A protein surface that mixes small hydrophobic patches with acidic side chains poses an awkward chemical problem: a binder must cover the patches without stripping water from charges it cannot compensate. The site considered here, a helix and its adjoining loop on a serine hydrolase family protein from Campylobacterales, was such a surface.

The target sequence: MQAKKVYIIHGYDAHPHKHWFVWLKGELEQSKNVRVEILSLPNPSAPVLEEWLATLEVQIGVADEHSFIIGHSLGCITTLRYVERLDSVASVGGVLLVSGFDKPLSILPSLNPFTRKPLDYPKLRQIIKQKVVLSAKDDTIVPTELSKELAENLGAEFIQTQTGGHFMESNGFTTFPLVLEKMQAMLGE

The starting design, a 94-residue minibinder: MVDVEELEKKIIERLKKSQYSSILAQPIDLTVHRLRPNYVVVMAIDYKGELMAVVRDFPEDVDIDALADEAVEEFEEEAKFNKKKYEKEAKAKQ

The two are predicted to dock like this:
């Protein structure tokens, strides 16, 4: 059985021990063939796109068909920017994008550099084998319509919950069974 | 091509003498990673255990000592910014 690597990319003003990330690592690593790394992104309350991309490039290296990336919020667009920089012949096993967006957020204009340039969706669709975008209807930080547009552009499965907010621990998310279920299906576990 | 191990040593030595060395983890935990031939990221851990990073691009004919000086200057600006940020956050939580 080929080993699989799962990378978790946190969002704005977060850390690897926030929300459901450590819980998910523990659950996924119950499989002997799965390793999970939760990346620590630099200066998370004042994020800089190139610094976040450089971090993914160092800690992921060159993703392949056995690589899976889970993004939360700002981590979603960061993941897509990283994948966009791979060779066009690359292959990424899958992405799961929680509360993702590819357009500016009016309430967080300092994040605009992450979304300024359009994504190369034809390249992303070609490189990423499995794609899921997850959003809550009541997300007040990333309107669910932005996540739906992202899923449409990416050719991803779109999953929308009625509640959950921004899927933070302040929204009650210190575990996240739906993400676990989707990741286990994506990994073939 | 710039030798990243040599650049790393030059940056660490300069930071040890810097007035901002106390904002970093002790002992200094700093690494230089080359991502492209003329593009590096300098990654360090601050005194709170948080990751800091600065990126530098440079011309092919750069002097390694000049590159180290430039990287240290930018890194010291990040260190100053983080110190102010953490002090502000500590006050906001009180």
């Amino acid at each position: 059985m080929q080993a699989k690597k799962v990378y978790i990319i946190h969002g704005y003003d977060a850390h690897p021990h926030k929300h459901w990330f450590v819980w998910l690592k523990g659950e996924l690593e119950q499989s002997k063939n799965v390793r999970v790394e939760i990346l620590s992104l630099p200066n998370p309350s004042a994020p800089v796109l190139e610094e976040w991309l450089a971090t993914l490039e160092v800690q992921i290296g060159v993703a392949d068909e056995h690589s899976f990336i889970i993004g939360h919020s700002l981590g979603c667009i960061t993941t897509l920017r990283y994948v966009e920089r791979l060779d066009s012949v690359a292959s990424v096993g899958g992405v799961l994008l929680v509360s993702g967006f590819d357009k500016p957020l009016s309430i967080l204009p300092s994040l605009n550099p992450f979304t300024r340039k359009p994504l190369d969706y034809p390249k992303l669709r070609q490189i990423i084998k499995q794609k899921v975008v997850l959003s809550a209807k009541d997300d007040t930080i990333v309107p669910t319509e932005l996540s739906k547009e992202l899923a449409e552009n990416l050719g991803a499965e779109f999953i929308q919950t009625q509640t959950g907010g921004h899927f933070m621990e302040s929204n009650g998310f210190t575990t996240f069974p739906l993400v676990l279920e989707k990741m286990q299906a994506m990994l073939g576990e | 091509m710039v030798d990243v191990e040599e650049l790393e040593k030059k940056i660490i030595e300069r930071l040890k003498k810097s007035q901002y060395s106390s904002i970093l983890a002790q002992p200094i935990d700093l690494t230089v990673h080359r991502l492209r031939p003329n593009y590096v990221v300098v990654m360090a851990i601050d005194y709170k255990g948080e990751l800091m990073a600065v990126v530098r691009d440079f011309p092919e004919d750069v002097d390694i000592d000049a590159l180290a000086d430039e990287a240290v200057e930018e890194f010291e600006e990040e260190a100053k910014f983080n110190k102010k940020k953490y002090e502000k956050e500590a006050k906001a939580k009180q």

All structures and outcomes below were predicted by computation, and none was checked at the bench. Each candidate was compared with the baseline, the best design so far, and its mutation was carried forward only if it brought a predicted gain.

## Candidate 1: position 39

Binder tyrosine 39, on the second strand, was mutated to glutamine. The tyrosine had hydrogen-bonded to target Glu50. The result was a large predicted gain, and this candidate became the baseline.

Gln39 had no lasting contact with the target. Elsewhere, the binder's own Glu50 settled against target Pro44, while binder Leu35 and Val55 lost contact with target Glu57 and Glu50, respectively. Removing the bulky ring may have let the binder seat better, though the contacts alone did not explain so large a change.

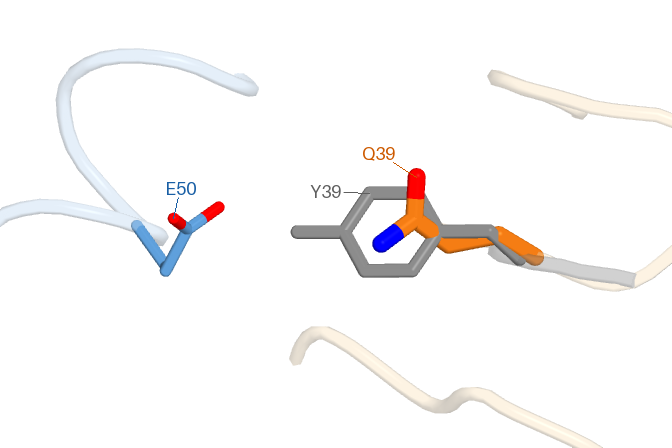
Tyrosine 39 to glutamine near target Glu50, with the old side chain in gray, the new one in orange and the target in blue. In every panel, a dashed line is a polar contact in that particular model; the text follows the consensus of the predictions, so the two can differ.

## Candidate 2: position 78

On the binder's second helix, glutamate 78 was changed to lysine. The glutamate had hydrogen-bonded to target Asn43 and lain close to target Glu51. A predicted gain followed, and Lys78 joined Gln39 in the baseline.

The lysine rested against Asn43 and formed a salt bridge with Glu51. Turning a repulsion between two carboxylates into an attraction was the likely benefit.

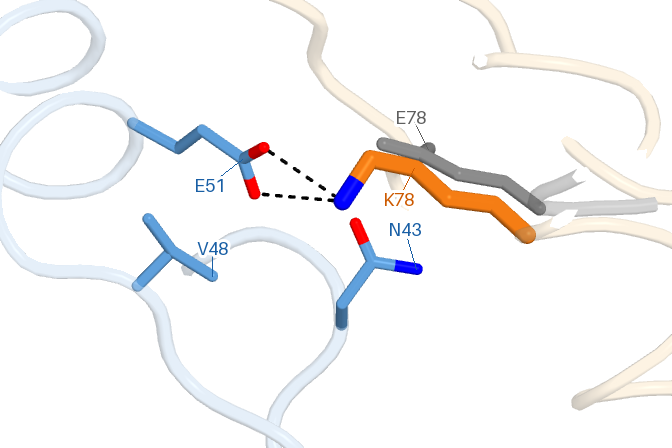
Glutamate 78 to lysine, with target Asn43, Val48 and Glu51.

## Candidate 3: position 53

Alanine 53 to arginine replaced a methyl group on the binder's third strand that had touched target Pro42. It produced a large predicted loss.

No reliable bound arrangement emerged, so new contacts could not be assigned. The long, charged side chain probably lacked room, whatever attraction the acidic helix offered.

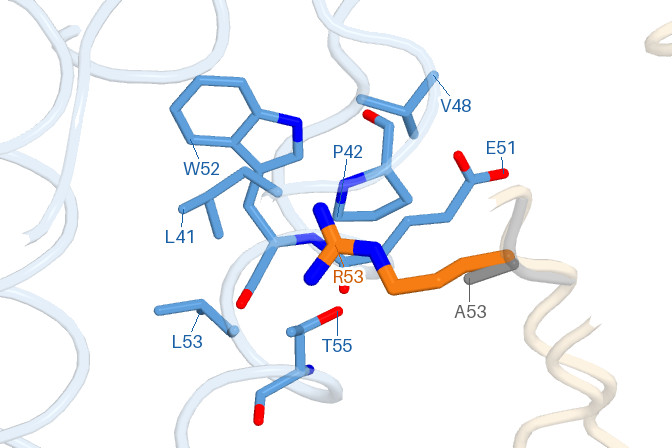
Alanine 53 to arginine, overlaid on the baseline pose near target Pro42, Glu51, Trp52 and Thr55.

## Candidate 4: position 78

Binder lysine 78, which lay against target Asn43 and paired with target Glu51, was mutated to tyrosine. The predicted loss was large.

Tyr78 touched both residues and hydrogen-bonded to Glu51, while binder Val55 lost its contact with that glutamate. A neutral hydroxyl was probably a poor substitute for a positive charge, and the rigid ring may have disturbed nearby packing.

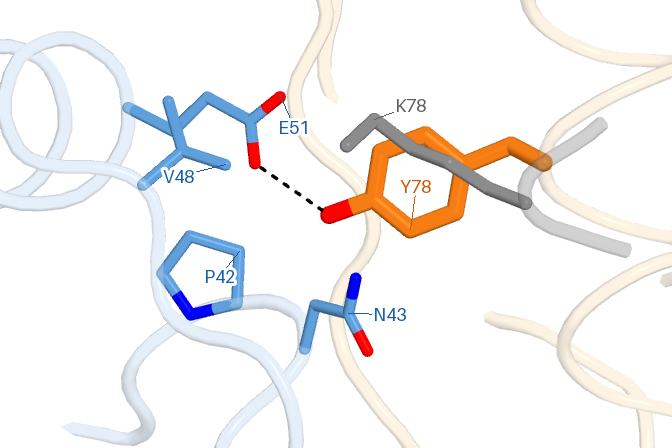
Lysine 78 to tyrosine, with target Pro42, Asn43, Val48 and Glu51.

## Candidate 5: position 9

Lysine 9 to glutamate reversed a charge on the binder's first helix, at a residue with no persistent target contact. The prediction was essentially unchanged.

Glu9 found no partner on the target either, and presumably lay too far away for its charge to matter.

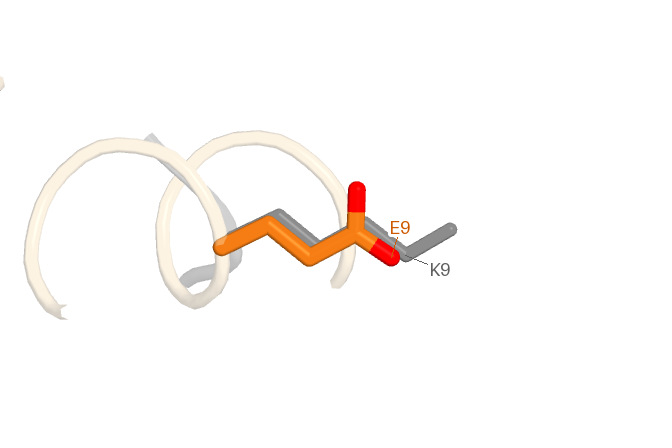
Lysine 9 to glutamate, with no target residue near enough to be drawn.

## Candidate 6: position 51

On the binder's third strand, leucine 51 was mutated to threonine. The leucine had leaned on target Pro42, and its backbone had hydrogen-bonded to that of target Asn43. Neither gain nor loss was predicted.

Thr51 kept both interactions, touched target Ser40 and added hydrogen bonds to that serine, including its backbone. Such bonds replace ones to water, which may be why they brought no net benefit.

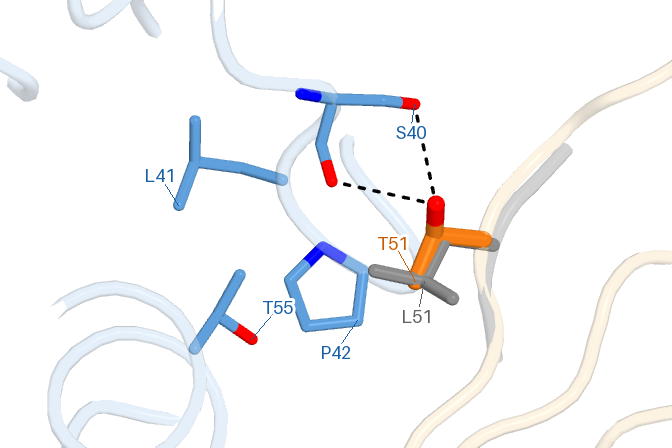
Leucine 51 to threonine, with target Ser40, Leu41, Pro42 and Thr55.

## Candidate 7: position 53

Alanine 53 to glycine removed the binder methyl group that met target Pro42. This candidate was predicted to be about level with the baseline.

Gly53 made a backbone hydrogen bond to target Asn43, and binder Leu51 reached target Leu41. These additions may have offset the missing methyl contact.

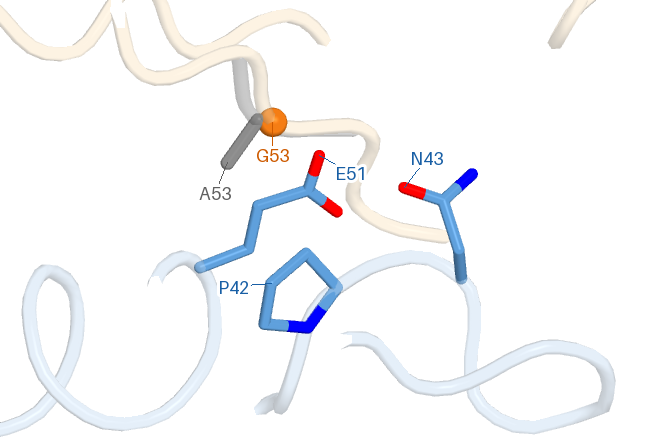
Alanine 53 to glycine, with target Pro42, Asn43 and Glu51.

## Candidate 8: position 51

Binder leucine 51, with its side chain on target Pro42 and its backbone bonded to target Asn43, was changed to glutamate. A large predicted loss resulted.

The complex could not be modelled with confidence. Since polar threonine had been tolerated, the likely difficulty was the charge: a carboxylate is costly to bury without a positive partner.

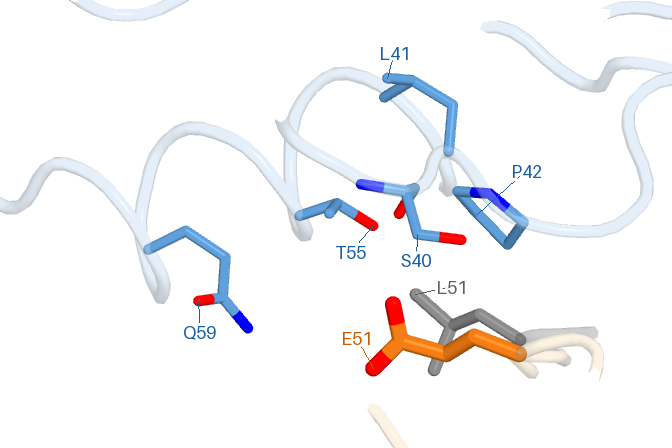
Leucine 51 to glutamate, overlaid on the baseline pose near target Ser40, Pro42, Thr55 and Gln59.

## Candidate 9: position 53

Alanine 53 to glutamine put a neutral amide at the binder position that had contacted target Pro42. The outcome was a large predicted loss.

The binder's placement was again uncertain. With glycine tolerated and both glutamine and arginine disfavored, size seemed a better explanation than charge.

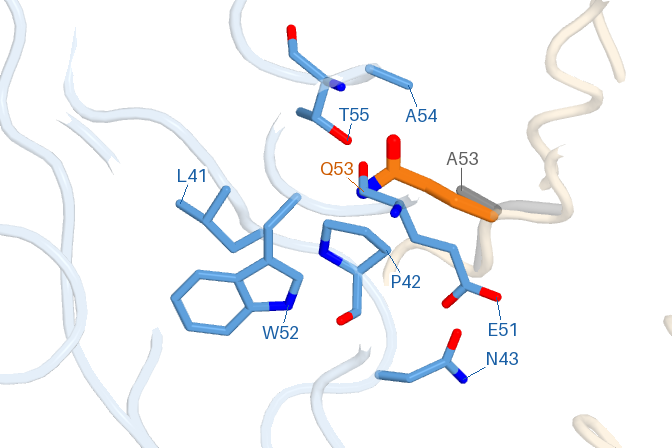
Alanine 53 to glutamine, overlaid on the baseline pose near target Pro42, Asn43, Glu51 and Thr55.

## Candidate 10: position 82

Asparagine 82, on the binder's second helix, was mutated to aspartate. It had only grazed target Asn43. This mutation gave a large predicted loss.

Asp82 brushed Asn43 just as lightly, and binder Ala53 gained a contact with target Glu51, so the contacts did not account for the result. Added negative charge near an acidic site was one possible cause.

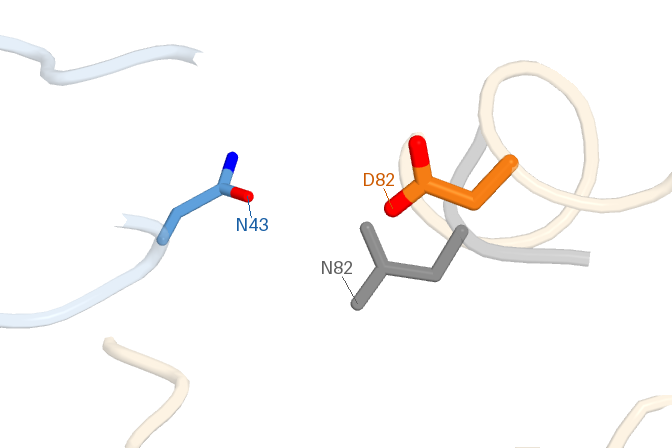
Asparagine 82 to aspartate beside target Asn43, with the baseline binder overlaid on the new pose.

## Candidate 11: position 78

Binder lysine 78, the neighbor of target Asn43 and ionic partner of target Glu51, was changed to threonine. There was a predicted loss, though a smaller one than with tyrosine.

Thr78 scarcely reached Asn43 and made no salt bridge. Lysine had now outperformed glutamate, tyrosine and threonine, suggesting that this position rewarded a positive charge on a long, flexible side chain.

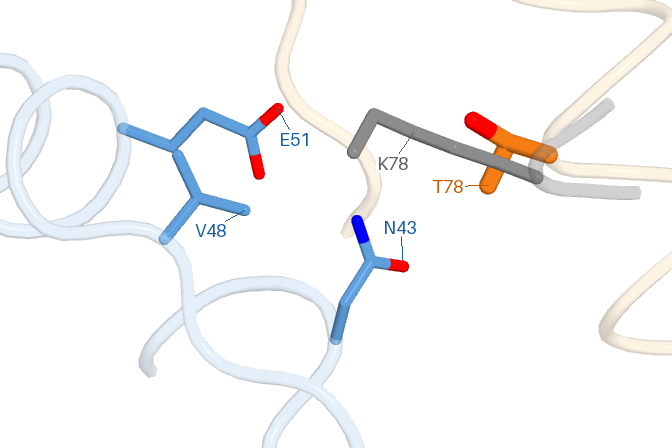
Lysine 78 to threonine, with target Asn43, Val48 and Glu51.

## Candidate 12: position 43

Methionine 43 to histidine altered a residue on the binder's second strand that had covered target Thr55 and Val58. The predicted effect was neutral.

His43 retained both contacts and hydrogen-bonded to Thr55. Binder Ala53 also added a backbone hydrogen bond to target Asn43 and a contact with target Glu51. The cost of burying a more polar side chain may have cancelled these additions.

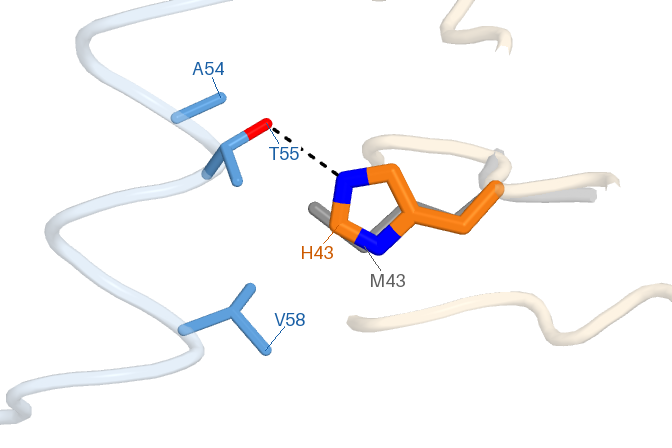
Methionine 43 to histidine, with target Ala54, Thr55 and Val58.

## Candidate 13: position 52

Binder methionine 52, on the third strand and in only faint contact with target Pro42 and Asn43, was mutated to glutamine. The candidate showed a predicted loss.

Gln52 hydrogen-bonded to Asn43, and binder Ala53 met target Glu51. However, binder Phe81 left target Ala46, and binder Lys85 lost its hydrogen bond to target Ser45. The methionine may have helped position the binder's second helix against the target loop.

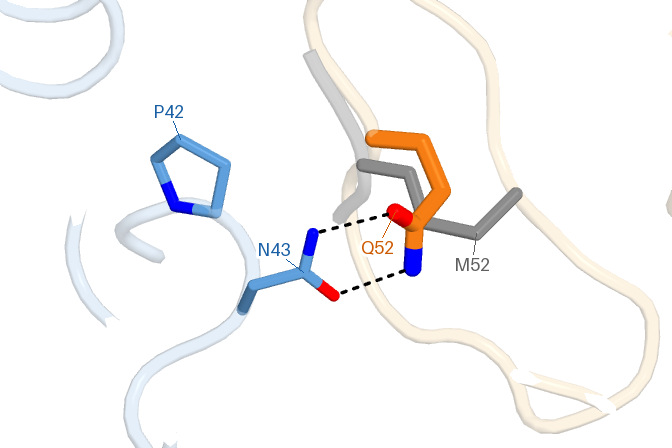
Methionine 52 to glutamine, with target Pro42 and Asn43.

## Candidate 14: position 51

Leucine 51 to proline placed a ring in the binder's third strand, where leucine had touched target Pro42 and shared a backbone hydrogen bond with target Asn43. No appreciable change was predicted.

Pro51 lay against target Ser40 and Pro42 and preserved the backbone bond. Proline has no amide hydrogen, so that bond presumably used its carbonyl, while its uncharged ring stood in for leucine.

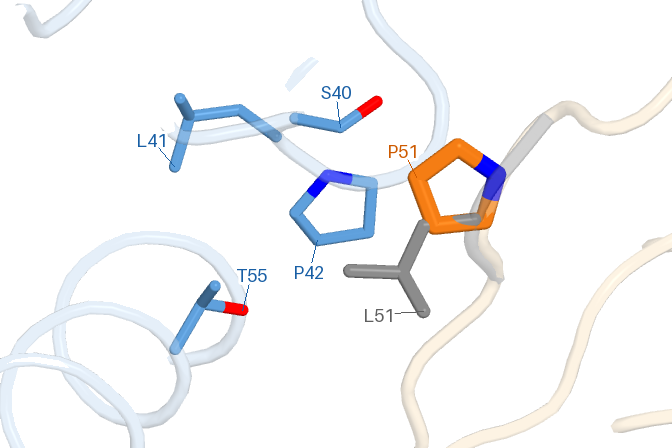
Leucine 51 to proline, with target Ser40, Leu41, Pro42 and Thr55.

## Candidate 15: position 55

Further along the binder's third strand, valine 55, which had rested on target Glu51, was changed to tyrosine. The prediction stayed about even with the baseline.

Tyr55 contacted target Glu50 instead. Binder Ala53 picked up target Glu51 and a backbone hydrogen bond to target Asn43, and binder Phe81 reached target Ser45. The interface apparently exchanged one arrangement for another of similar worth.

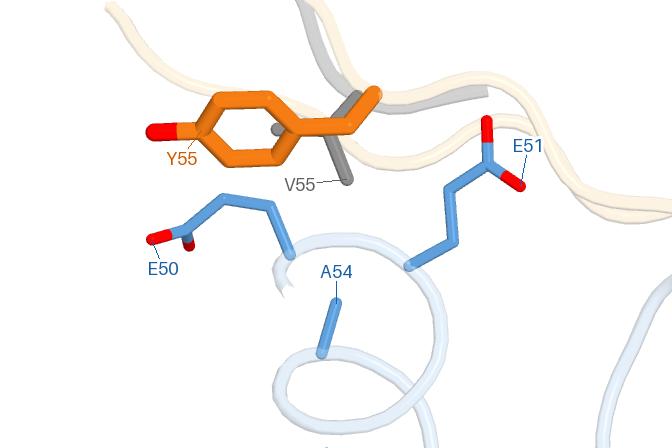
Valine 55 to tyrosine, with target Glu50, Glu51 and Ala54.

## What the predictions favored

The best design overall was candidate 2, which combined tyrosine 39 to glutamine with glutamate 78 to lysine. It showed a large predicted gain over the start, and its interface was modelled with confidence.

Its sequence: MVDVEELEKKIIERLKKSQYSSILAQPIDLTVHRLRPNQVVVMAIDYKGELMAVVRDFPEDVDIDALADEAVEEFEEKAKFNKKKYEKEAKAKQ

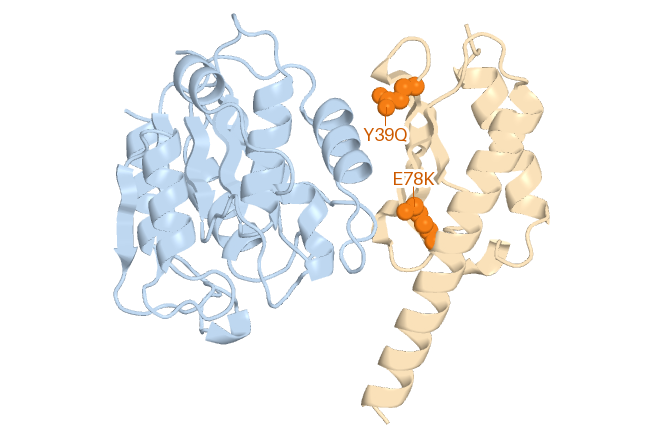
The whole final complex, with the target in pale blue, the binder in pale orange and the mutated side chains Gln39 and Lys78 as orange spheres.

Against the target helix, the predictions favored a largely nonpolar sheet face. Binder His33, Leu35, Val41 and Met43 together covered target Ala54, Thr55, Glu57 and Val58, and binder Val55 met target Glu51. Positive side chains answered two of the acids, with binder Arg36 paired to target Glu57 and binder Lys78 to target Glu51, although only the latter pairing was probed by mutation.

Along the target loop, binder Leu51 and Ala53 lay on Pro42, and Leu51 shared a backbone hydrogen bond with Asn43. Binder Glu50, Phe81 and Lys85 engaged target Pro44, Ala46 and Ser45, respectively.

In the binder, the predictions favored a very small residue at 53, an uncharged one at 51, lysine at 78, glutamine over tyrosine at 39 and methionine over glutamine at 52, with some latitude at 43 and 55. The features they argued against were bulk at 53, a neutral replacement for Lys78, and negative charge at 51, 78 or 82.